# Substitutions in a nanobody directed at bacterial thioredoxin 1

The target was bacterial thioredoxin 1, a member of a family of small thiol–disulfide redox proteins. The modelled site comprised several loops and adjoining helices, with exposed aromatic side chains and several arginines. Every structure and effect on binding described here came from computation, not from experiment.

Target sequence: MAMEQRYDEQQPAREDIDSLDGPVVLDFGTNWCGYCQASRGPVEEALADFPQVRHVMVEDGRGRPLGRSFGVKLWPTLVFLRDGQEVARLVRPTDPGAVRTALAGLGAGSASTD

Starting nanobody: QWQLVESGGGLVQAGGSLRLSCTASGFPISRYGMGWYRQTAGNEREWVAFIGIDGRAYYADSVKGRFTISRDNAKNTVYLQMNSLKPEDTAVYYCATEASSRDSPPSWGQGTPVTVSS

Co-folded model of the target and the binder:
């Protein structure tokens, strides 16, 4: 497991996020947050089943308004977006099953299959 | 003023054990998750272990089964019991509060060096 995935200090504008098409998971946290470290494995495991979903890791903190605009209070918080609209969120996930369920709810990988 | 002070580091032979302590002052650790990190020269700090407010513990794969994190809220202290030490465990070990929200200040200790000789 590589340690190279990191929360990005550069923040997308909320306007840009709201205009995204398709399935996105915004992952708010910090690179030194213990709960963020604990959730990394389960989140990566679940995302492996949904390669079409864009995982955007955004650092939250002072002077970083995007997380505040989504009402993020605890890290990590995963916000599941479809076409810029929040359809679910998870706080401090440690169960890949819960993450997988939320990803399936985006309809990203299975909506057209019977 | 929030402070964390690590202690218990030192020189130990491979296969040995050490117990690190981290005592907080200026705030109660009962309100925060607590973690241990380690760092070798020229590298980024590496997460080692984390214990939540609820007492659940989490470990990096490299230390799982050998290290145990615990907390004693009454003593305002978090511990890292390190057993079956390997030369690869040589690092400066840091205690940290969780950075759990934008209103939680990050806080790091000064570090305690651990050397595991072969």
């Amino acid at each position: 497991m590589a340690m190279e995935q990191r929360y990005d200090e550069q923040q997308p504008a909320r306007e840009d996020i709201d205009s995204l098409d398709g399935p996105v998971v915004l992952d708010f946290g910090t690179n030194w947050c213990g709960y963020c470290q604990a959730s990394r494995g389960p989140v990566e495991e679940a995302l492996a089943d949904f390669p079409q979903v864009r995982h955007v890791m955004v650092e939250d903190g002072r002077g970083r308004p995007l997380g505040r605009s989504f009402g993020v209070k605890l890290w990590p918080t995963l916000v599941f977006l479809r076409d810029g609209q929040e359809v679910a969120r998870l706080v401090r996930p440690t169960d890949p099953g819960a993450v997988r369920t939320a990803l399936a709810g985006l309809g990203a990988g299975s909506a057209s299959t019977d | 003023q929030w402070q964390l002070v690590e202690s218990g580091g030192g020189l130990v032979q491979a296969g040995g054990s050490l117990r690190l302590s981290c005592t907080a002052s200026g705030f109660p650790i009962s309100r925060y998750g607590m973690g241990w990190y380690r760092q070798t020269a020229g590298n980024e700090r590496e997460w080692v272990a984390f214990i939540g407010i609820d007492g659940r513990a989490y470990y990096a794969d490299s230390v799982k089964g050998r290290f145990t994190i615990s907390r004693d809220n009454a003593k305002n202290t978090v511990y890292l019991q390190m057993n079956s030490l390997k030369p690869e465990d040589t690092a400066v070990y840091y205690c940290a509060t969780e950075a759990s929200s934008r209103d939680s200040p990050p806080s790091w200790g000064q570090g305690t060096p651990v050397t595991v000789s072969s």

Numbering is sequential along each chain and follows no antibody scheme. Initially, the nanobody framework met target R6, W32 and Q37, while its second complementarity-determining region (CDR2) met target G34, Y35, A38 and T94. CDR3 reached target W32, Y35, W75 and R92, along with the region around D60 and R68. Each candidate was built on and compared with the best design so far, called the working design.

## Candidate 1: I53M and P106I

In CDR2, the I53 backbone hydrogen-bonded to target Y35, and in CDR3, P106 lay against target W32. Substituting both left predicted affinity about the same, and neither change was kept. M53 only grazed Y35, while I106 still met W32, suggesting that this contact did not require proline.

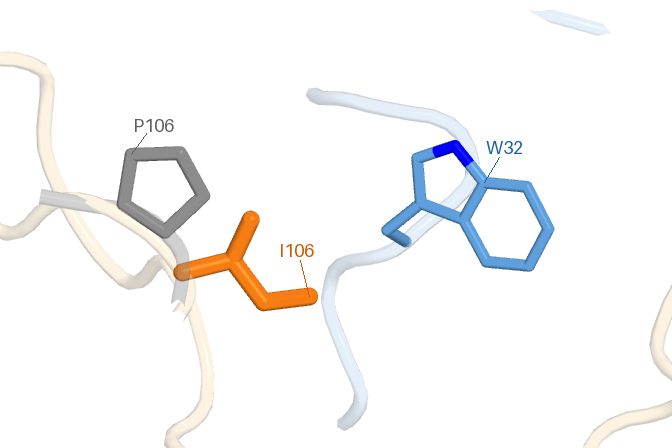
P106I beside target W32, with the old side chain gray, the new one orange and the target blue. Dashes in these pictures mark polar contacts in a single prediction; the text counts only contacts that most of the models share.

## Candidate 2: Y58V and P106F

Binder Y58 in CDR2 rested on target A38 and T94, and binder P106 on target W32. The candidate ranked about level and was set aside. V58 retained only A38, and F106 left W32 to brush target W75, so the lost contacts appeared dispensable here.

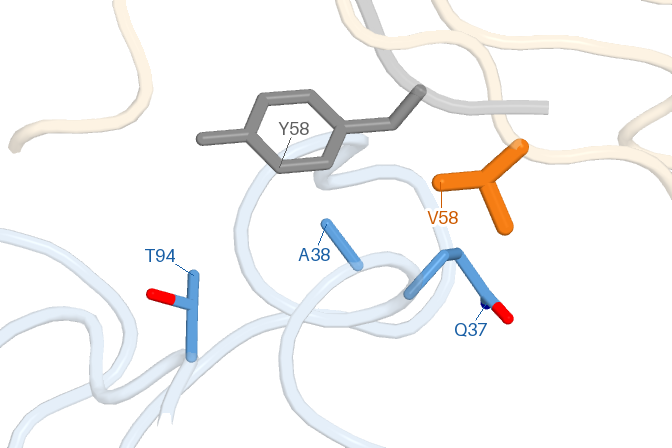
Y58V with target Q37, A38 and T94.

## Candidate 3: Y32F and A99S

Binder Y32 in CDR1 had no stable target contact, whereas A99 in CDR3 touched target W32 and W75. Predicted binding was essentially unchanged, and the pair was dropped. F32 remained uninvolved, and S99 skimmed target C33 and W75. A new hydrogen bond from the binder's S100 backbone to target R92 may have offset the looser packing.

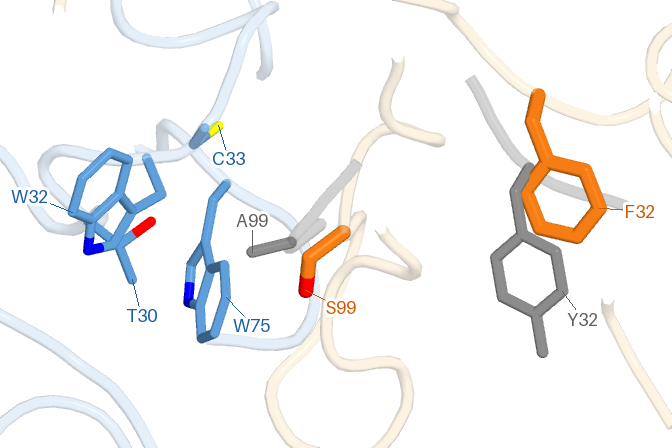
A99S and Y32F with target T30, W32, C33 and W75.

## Candidate 4: S100P

S100 in CDR3 shared a backbone-to-backbone hydrogen bond with target W75. Proline was expected neither to help nor to hurt and was not adopted. P100, which lacks an amide hydrogen, made no lasting contact, and binder R102 lost target G61. The contacts did not explain why these losses were tolerated.

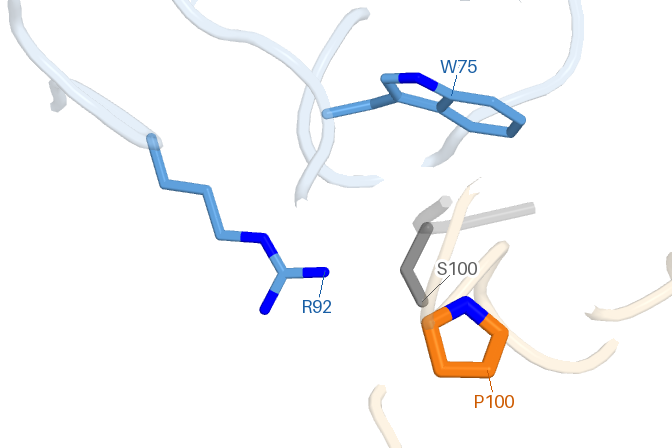
S100P with target W75 and R92.

## Candidate 5: S100G

The same serine, paired with the target W75 backbone, was changed to glycine. Predicted affinity rose, and this became the working design. G100 preserved the W75 bond and added one from its backbone to target R92. Glycine's conformational freedom probably helped the loop satisfy both partners.

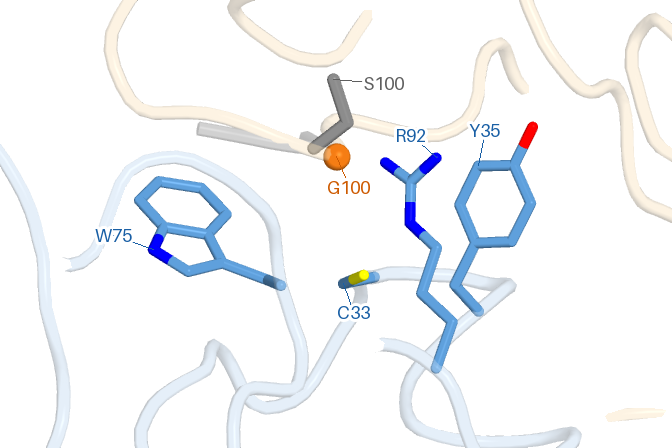
S100G with target C33, Y35, W75 and R92.

## Candidate 6: S101T

S101 in CDR3 lightly touched target K73, L74 and W75. With threonine the ranking hardly moved, so the working design stood. T101 hydrogen-bonded to the K73 backbone, but framework W47 lost contact with target A38, possibly an even trade.

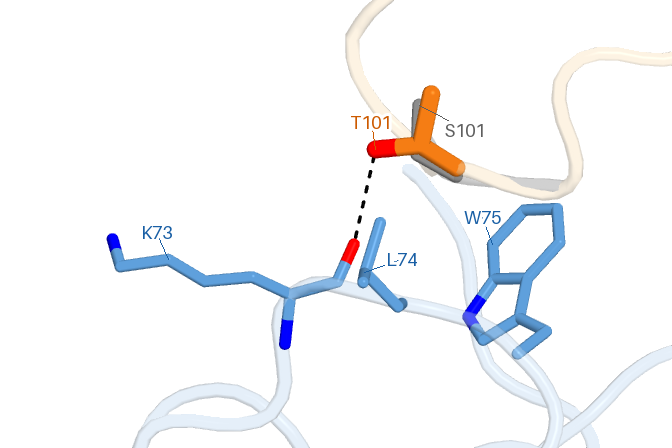
S101T with target K73, L74 and W75.

## Candidate 7: G33A, F50M, S101T and R102W

G33 in CDR1 grazed target Y35, F50 in CDR2 covered target G34 and Y35, and binder S101 brushed target K73 to W75. R102 in CDR3 formed a salt bridge with target D60, bonded to the V72 backbone and lay against G61, W75 and the like-charged R68.

The candidate was a better predicted binder, and all four substitutions were carried forward. A33 now pressed on target Y35, M50 retained phenylalanine's partners, and T101 met target L74. W102 spread across target G61, R62, R68, K73 and W75, pairing its backbone with those of R62 and K73. The binder's D103 backbone also bonded to R62, and framework W47 exchanged target A38 for G34. Closer packing plausibly contributed, but no single substitution could be credited.

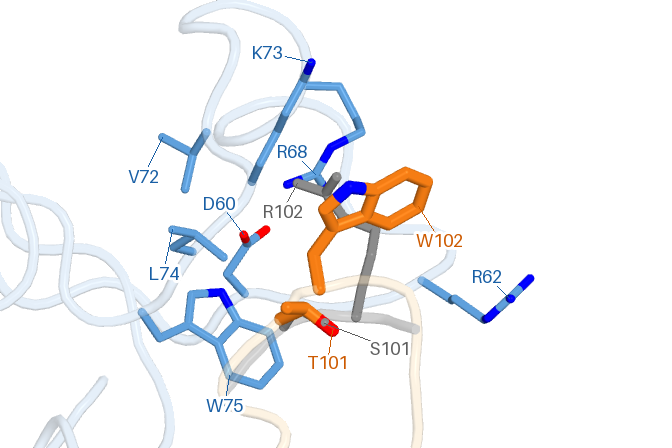
R102W and S101T with target D60, R62, R68, K73, L74 and W75.

## Candidate 8: W102R

Binder W102, spanning target G61, R62, R68, K73 and W75, was returned to arginine. The reversion ranked about the same, and tryptophan stayed. R102 recovered the salt bridge to target D60 but again approached the positive R68, and binder D103 lost its bond to R62. The preceding gain therefore probably depended on the other substitutions, alone or combined.

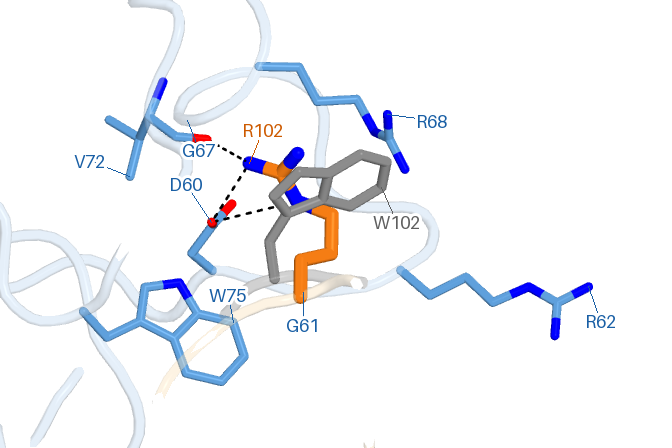
W102R with target D60, G61, R62, R68, V72 and W75.

## Candidate 9: M50F, G52D, T101Y and W102R

Binder M50 contacted target G34 and Y35, T101 met target L74, and W102 occupied the patch around target R68. G52 in CDR2 had no regular partner. Predicted affinity fell sharply, and the set was rejected. F50 kept methionine's contacts, D52 made none, and Y101 touched the target only lightly. R102 sat by R68 without a compensating salt bridge. That repulsion, tyrosine's bulk or the new charge at position 52 could each have contributed.

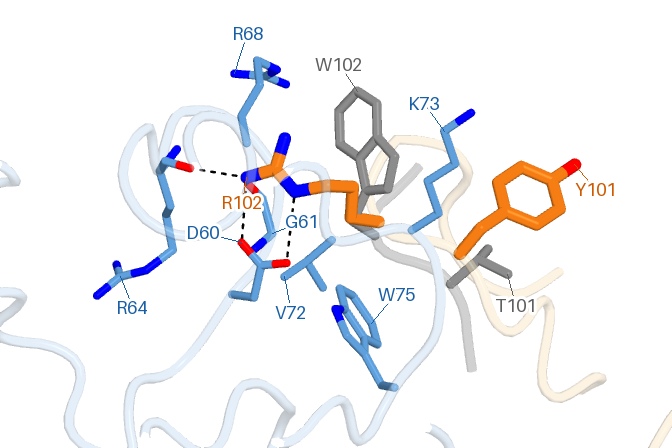
W102R and T101Y with target D60, R68, K73 and W75.

## Candidate 10: A33V and P106L

Binder A33 and P106 rested on target Y35 and W32, respectively. This pair ranked far lower and was discarded. No reliable bound arrangement emerged. Because position 106 had tolerated isoleucine and phenylalanine in earlier combinations, crowding by the branched V33 was the likelier cause, though it was not isolated.

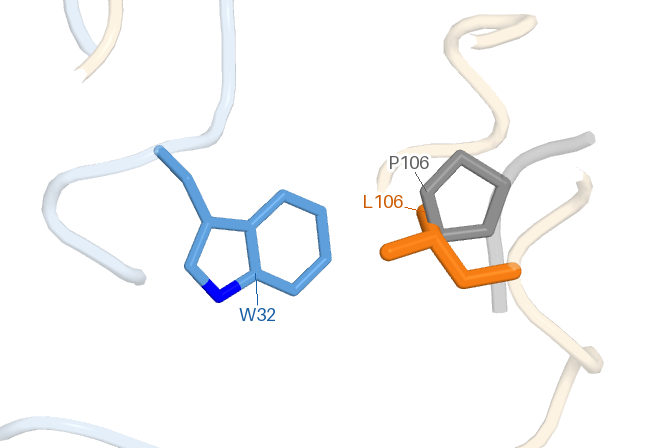
P106L with target W32.

## Candidate 11: A33V, G100E, T101I and W102V

Binder A33 touched target Y35, G100 bonded to target W75 and R92, and T101 and W102 covered target L74 and the R68 patch. The result was a much poorer predicted binder and was not retained. The nanobody could not be placed with confidence, leaving no contacts to interpret. A33V was again a suspect, as was the loss of glycine at position 100.

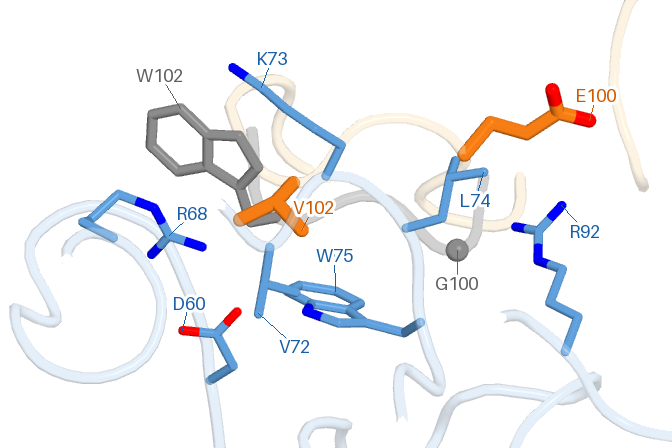
W102V and G100E with target R68, K73, L74, W75 and R92.

## Candidate 12: P28S and A99P

P28 in CDR1 had no persistent contact, and the binder's A99 backbone now bonded to target R92. Together the substitutions were predicted to improve binding, and both entered the working design. S28 stayed off the target, P99 grazed target Y35 and R92, and binder E98 lost its packing against Y35. These contacts did not account for the gain, although proline might have stiffened CDR3 in a suitable shape.

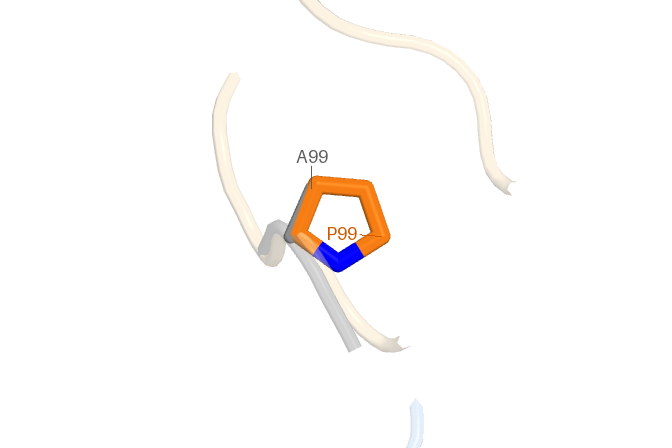
A99P, with no target residue near enough to draw.

## Candidate 13: Y58N and P99Y

Binder Y58 lay against target A38, while P99 lightly touched target Y35 and R92. Predicted affinity fell, and neither substitution was kept. N58 still met A38, and the Y99 backbone bonded to R92, so the contacts offered no clear cause. Losing proline's rigidity or the ring at position 58 may have mattered.

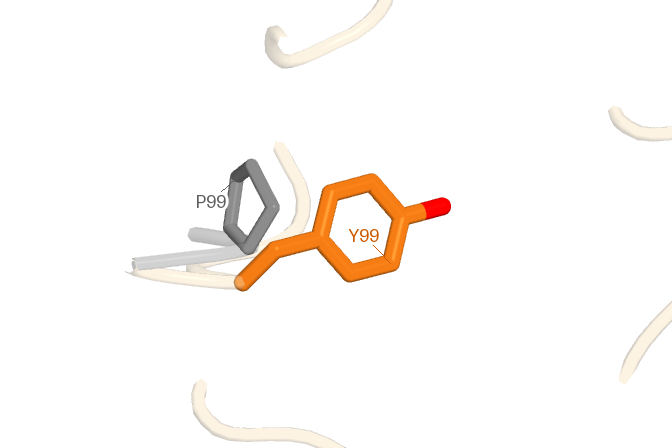
P99Y, with no target residue within drawing range.

## Candidate 14: G100S

Binder G100 held target W75 and R92 through backbone hydrogen bonds. Restoring serine was expected to hurt greatly, so glycine remained. S100 kept the W75 bond and touched target Y35, but engaged R92 through its side chain, while binder P99 gained target W32. Despite the extra contacts, serine may have strained the loop, particularly next to proline.

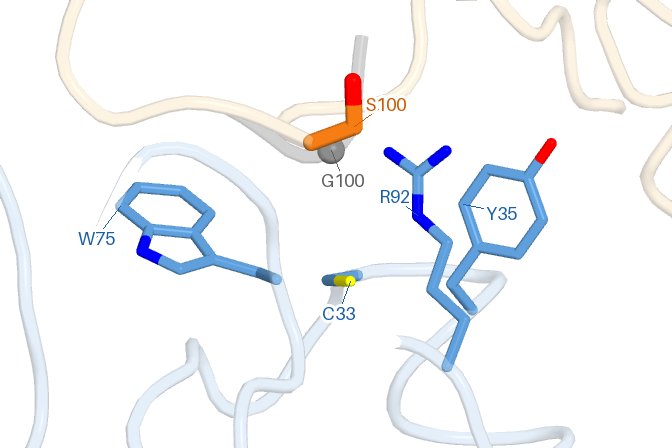
G100S with target C33, Y35, W75 and R92.

## Candidate 15: P105E

P105 in CDR3 had no stable contact with the target. The glutamate variant ranked higher and became the working design. E105 also lacked a partner, so any explanation was indirect, such as altered loop geometry or long-range attraction to the arginine-rich site.

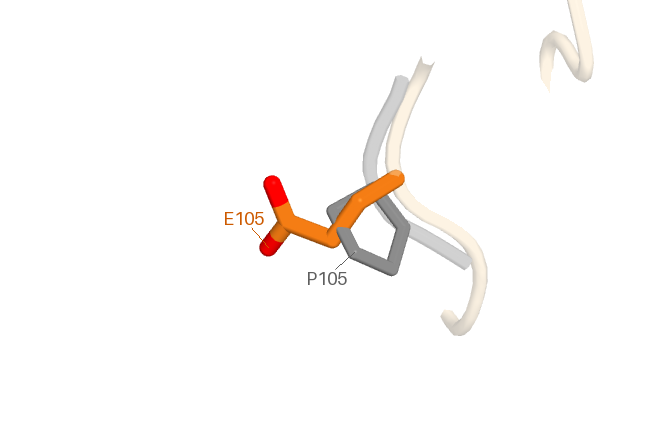
P105E, with no target residue close enough to show.

## Candidate 16: A33G, M50F, P99E and T101Y

Binder A33 and M50 both touched target Y35, with M50 also on G34. The P99 backbone now bonded to target R92, and T101 met target L74. The combination was predicted to impair binding severely and was dropped. G33 barely reached Y35, while F50 and E99 preserved their predecessors' contacts and Y101 added target K73. Elsewhere, binder W47 and Y58 lost target G34 and T94, respectively, and E98 gained target C33. M50F and T101Y had also occurred in candidate 9, casting suspicion on them without separating their effects.

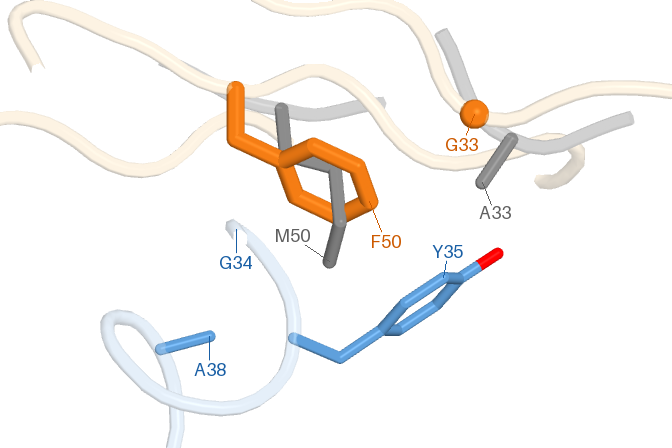
M50F and A33G with target G34, Y35 and A38.

## Candidate 17: Y32F

Binder Y32, still without a steady partner, was changed alone. Predicted affinity held about level, and tyrosine was retained. F32 made no contact either, suggesting that the hydroxyl mattered little.

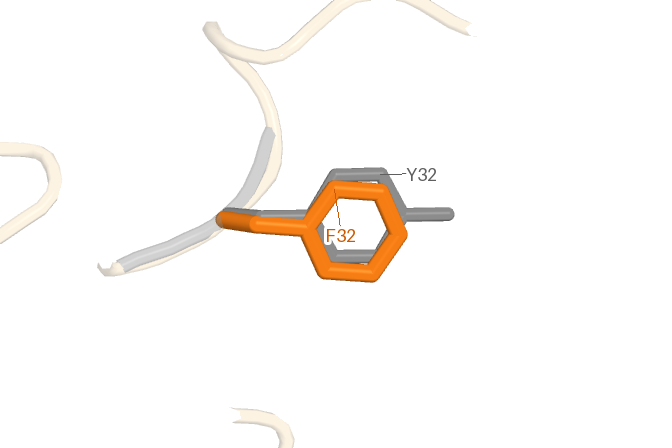
Y32F, with no target residue near enough to draw.

## Candidate 18: Y58V, E98D, P99L and G100Y

Binder Y58 touched target A38 and T94, and E98 in CDR3 bonded to the target G34 backbone. P99 and G100 both bonded to target R92, and G100 also to W75. The candidate ranked much lower and was rejected. V58 lost T94, and D98 shifted to target W32. The backbone bonds at positions 99 and 100 survived, and Y100 lay against target W32, C33 and Y35, but binder W102 lost target G61 and W75. The bulky tyrosine may have displaced the loop.

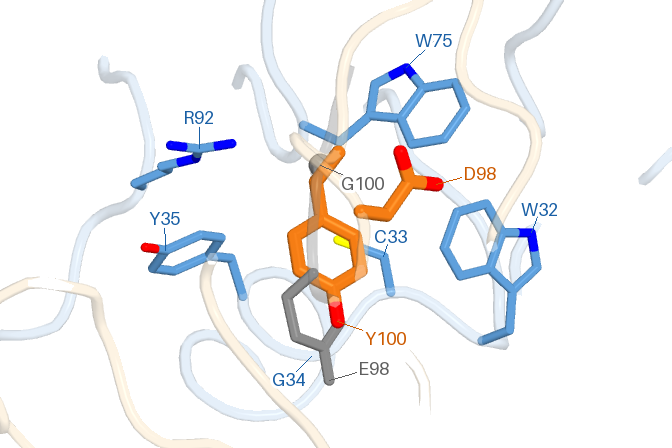
G100Y and E98D with target W32, C33, G34, Y35, W75 and R92.

## Candidate 19: I53L

By this stage, I53 in CDR2 had no consistent target contact. Leucine made no appreciable difference to predicted binding and was not adopted. L53 likewise stayed clear of the target, consistent with a peripheral position.

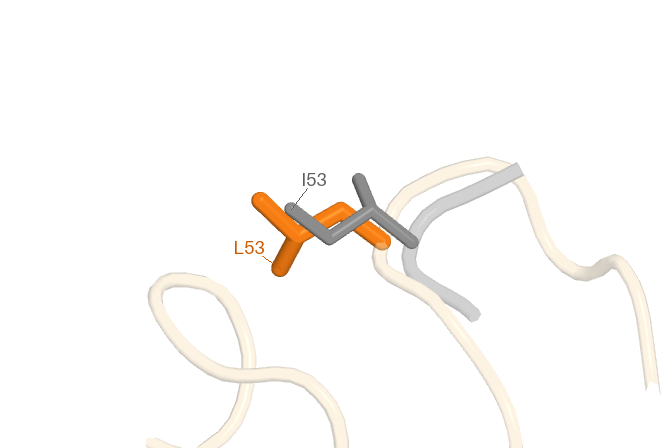
I53L, with no target residue close enough to show.

## The final design and what the target favored

The best design was candidate 15, carrying P28S, G33A, F50M, A99P, S100G, S101T, R102W and P105E. It was a far better predicted binder than the starting nanobody, and its interface was modelled with moderate confidence.

Final nanobody: QWQLVESGGGLVQAGGSLRLSCTASGFSISRYAMGWYRQTAGNEREWVAMIGIDGRAYYADSVKGRFTISRDNAKNTVYLQMNSLKPEDTAVYYCATEPGTWDSEPSWGQGTPVTVSS

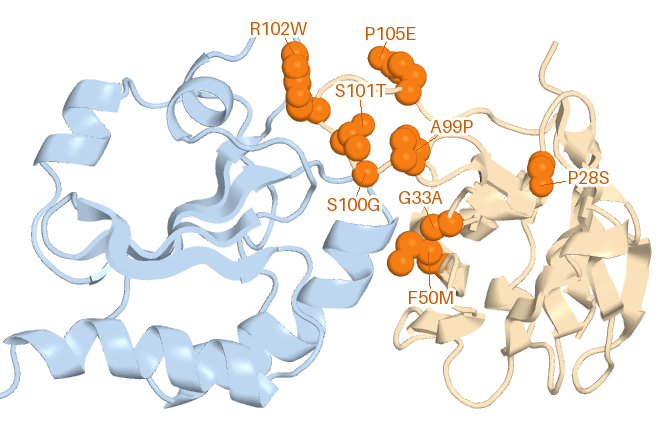
The final complex, with the target pale blue, the binder pale orange and side chains differing from the start as orange spheres.

The predictions favored a CDR3 whose backbone hydrogen-bonded to target R62, K73, W75 and R92. Glycine at binder position 100 was the clearest preference, and glutamate at 105 helped without direct contact. Proline at 99 was supported only in combination. Position 102 accepted either tryptophan, with broad packing, or arginine, with a salt bridge to target D60.

Around target G34 and Y35, the favored combination placed a small alanine at binder position 33 and a flexible methionine at 50, alongside a compact threonine at 101 against target L74. Framework Y37, E44 and W47 supplied hydrogen bonds, a salt bridge to target R6 and packing, respectively, but were never varied. Binder positions 32 and 53 tolerated the conservative changes tried.

The predictions argued against replacing G100 in the final loop and, less directly, against valine at 33 or phenylalanine at 50 paired with tyrosine at 101. Additional contacts alone did not ensure higher predicted affinity, and the fit of the CDR3 backbone appeared to matter more.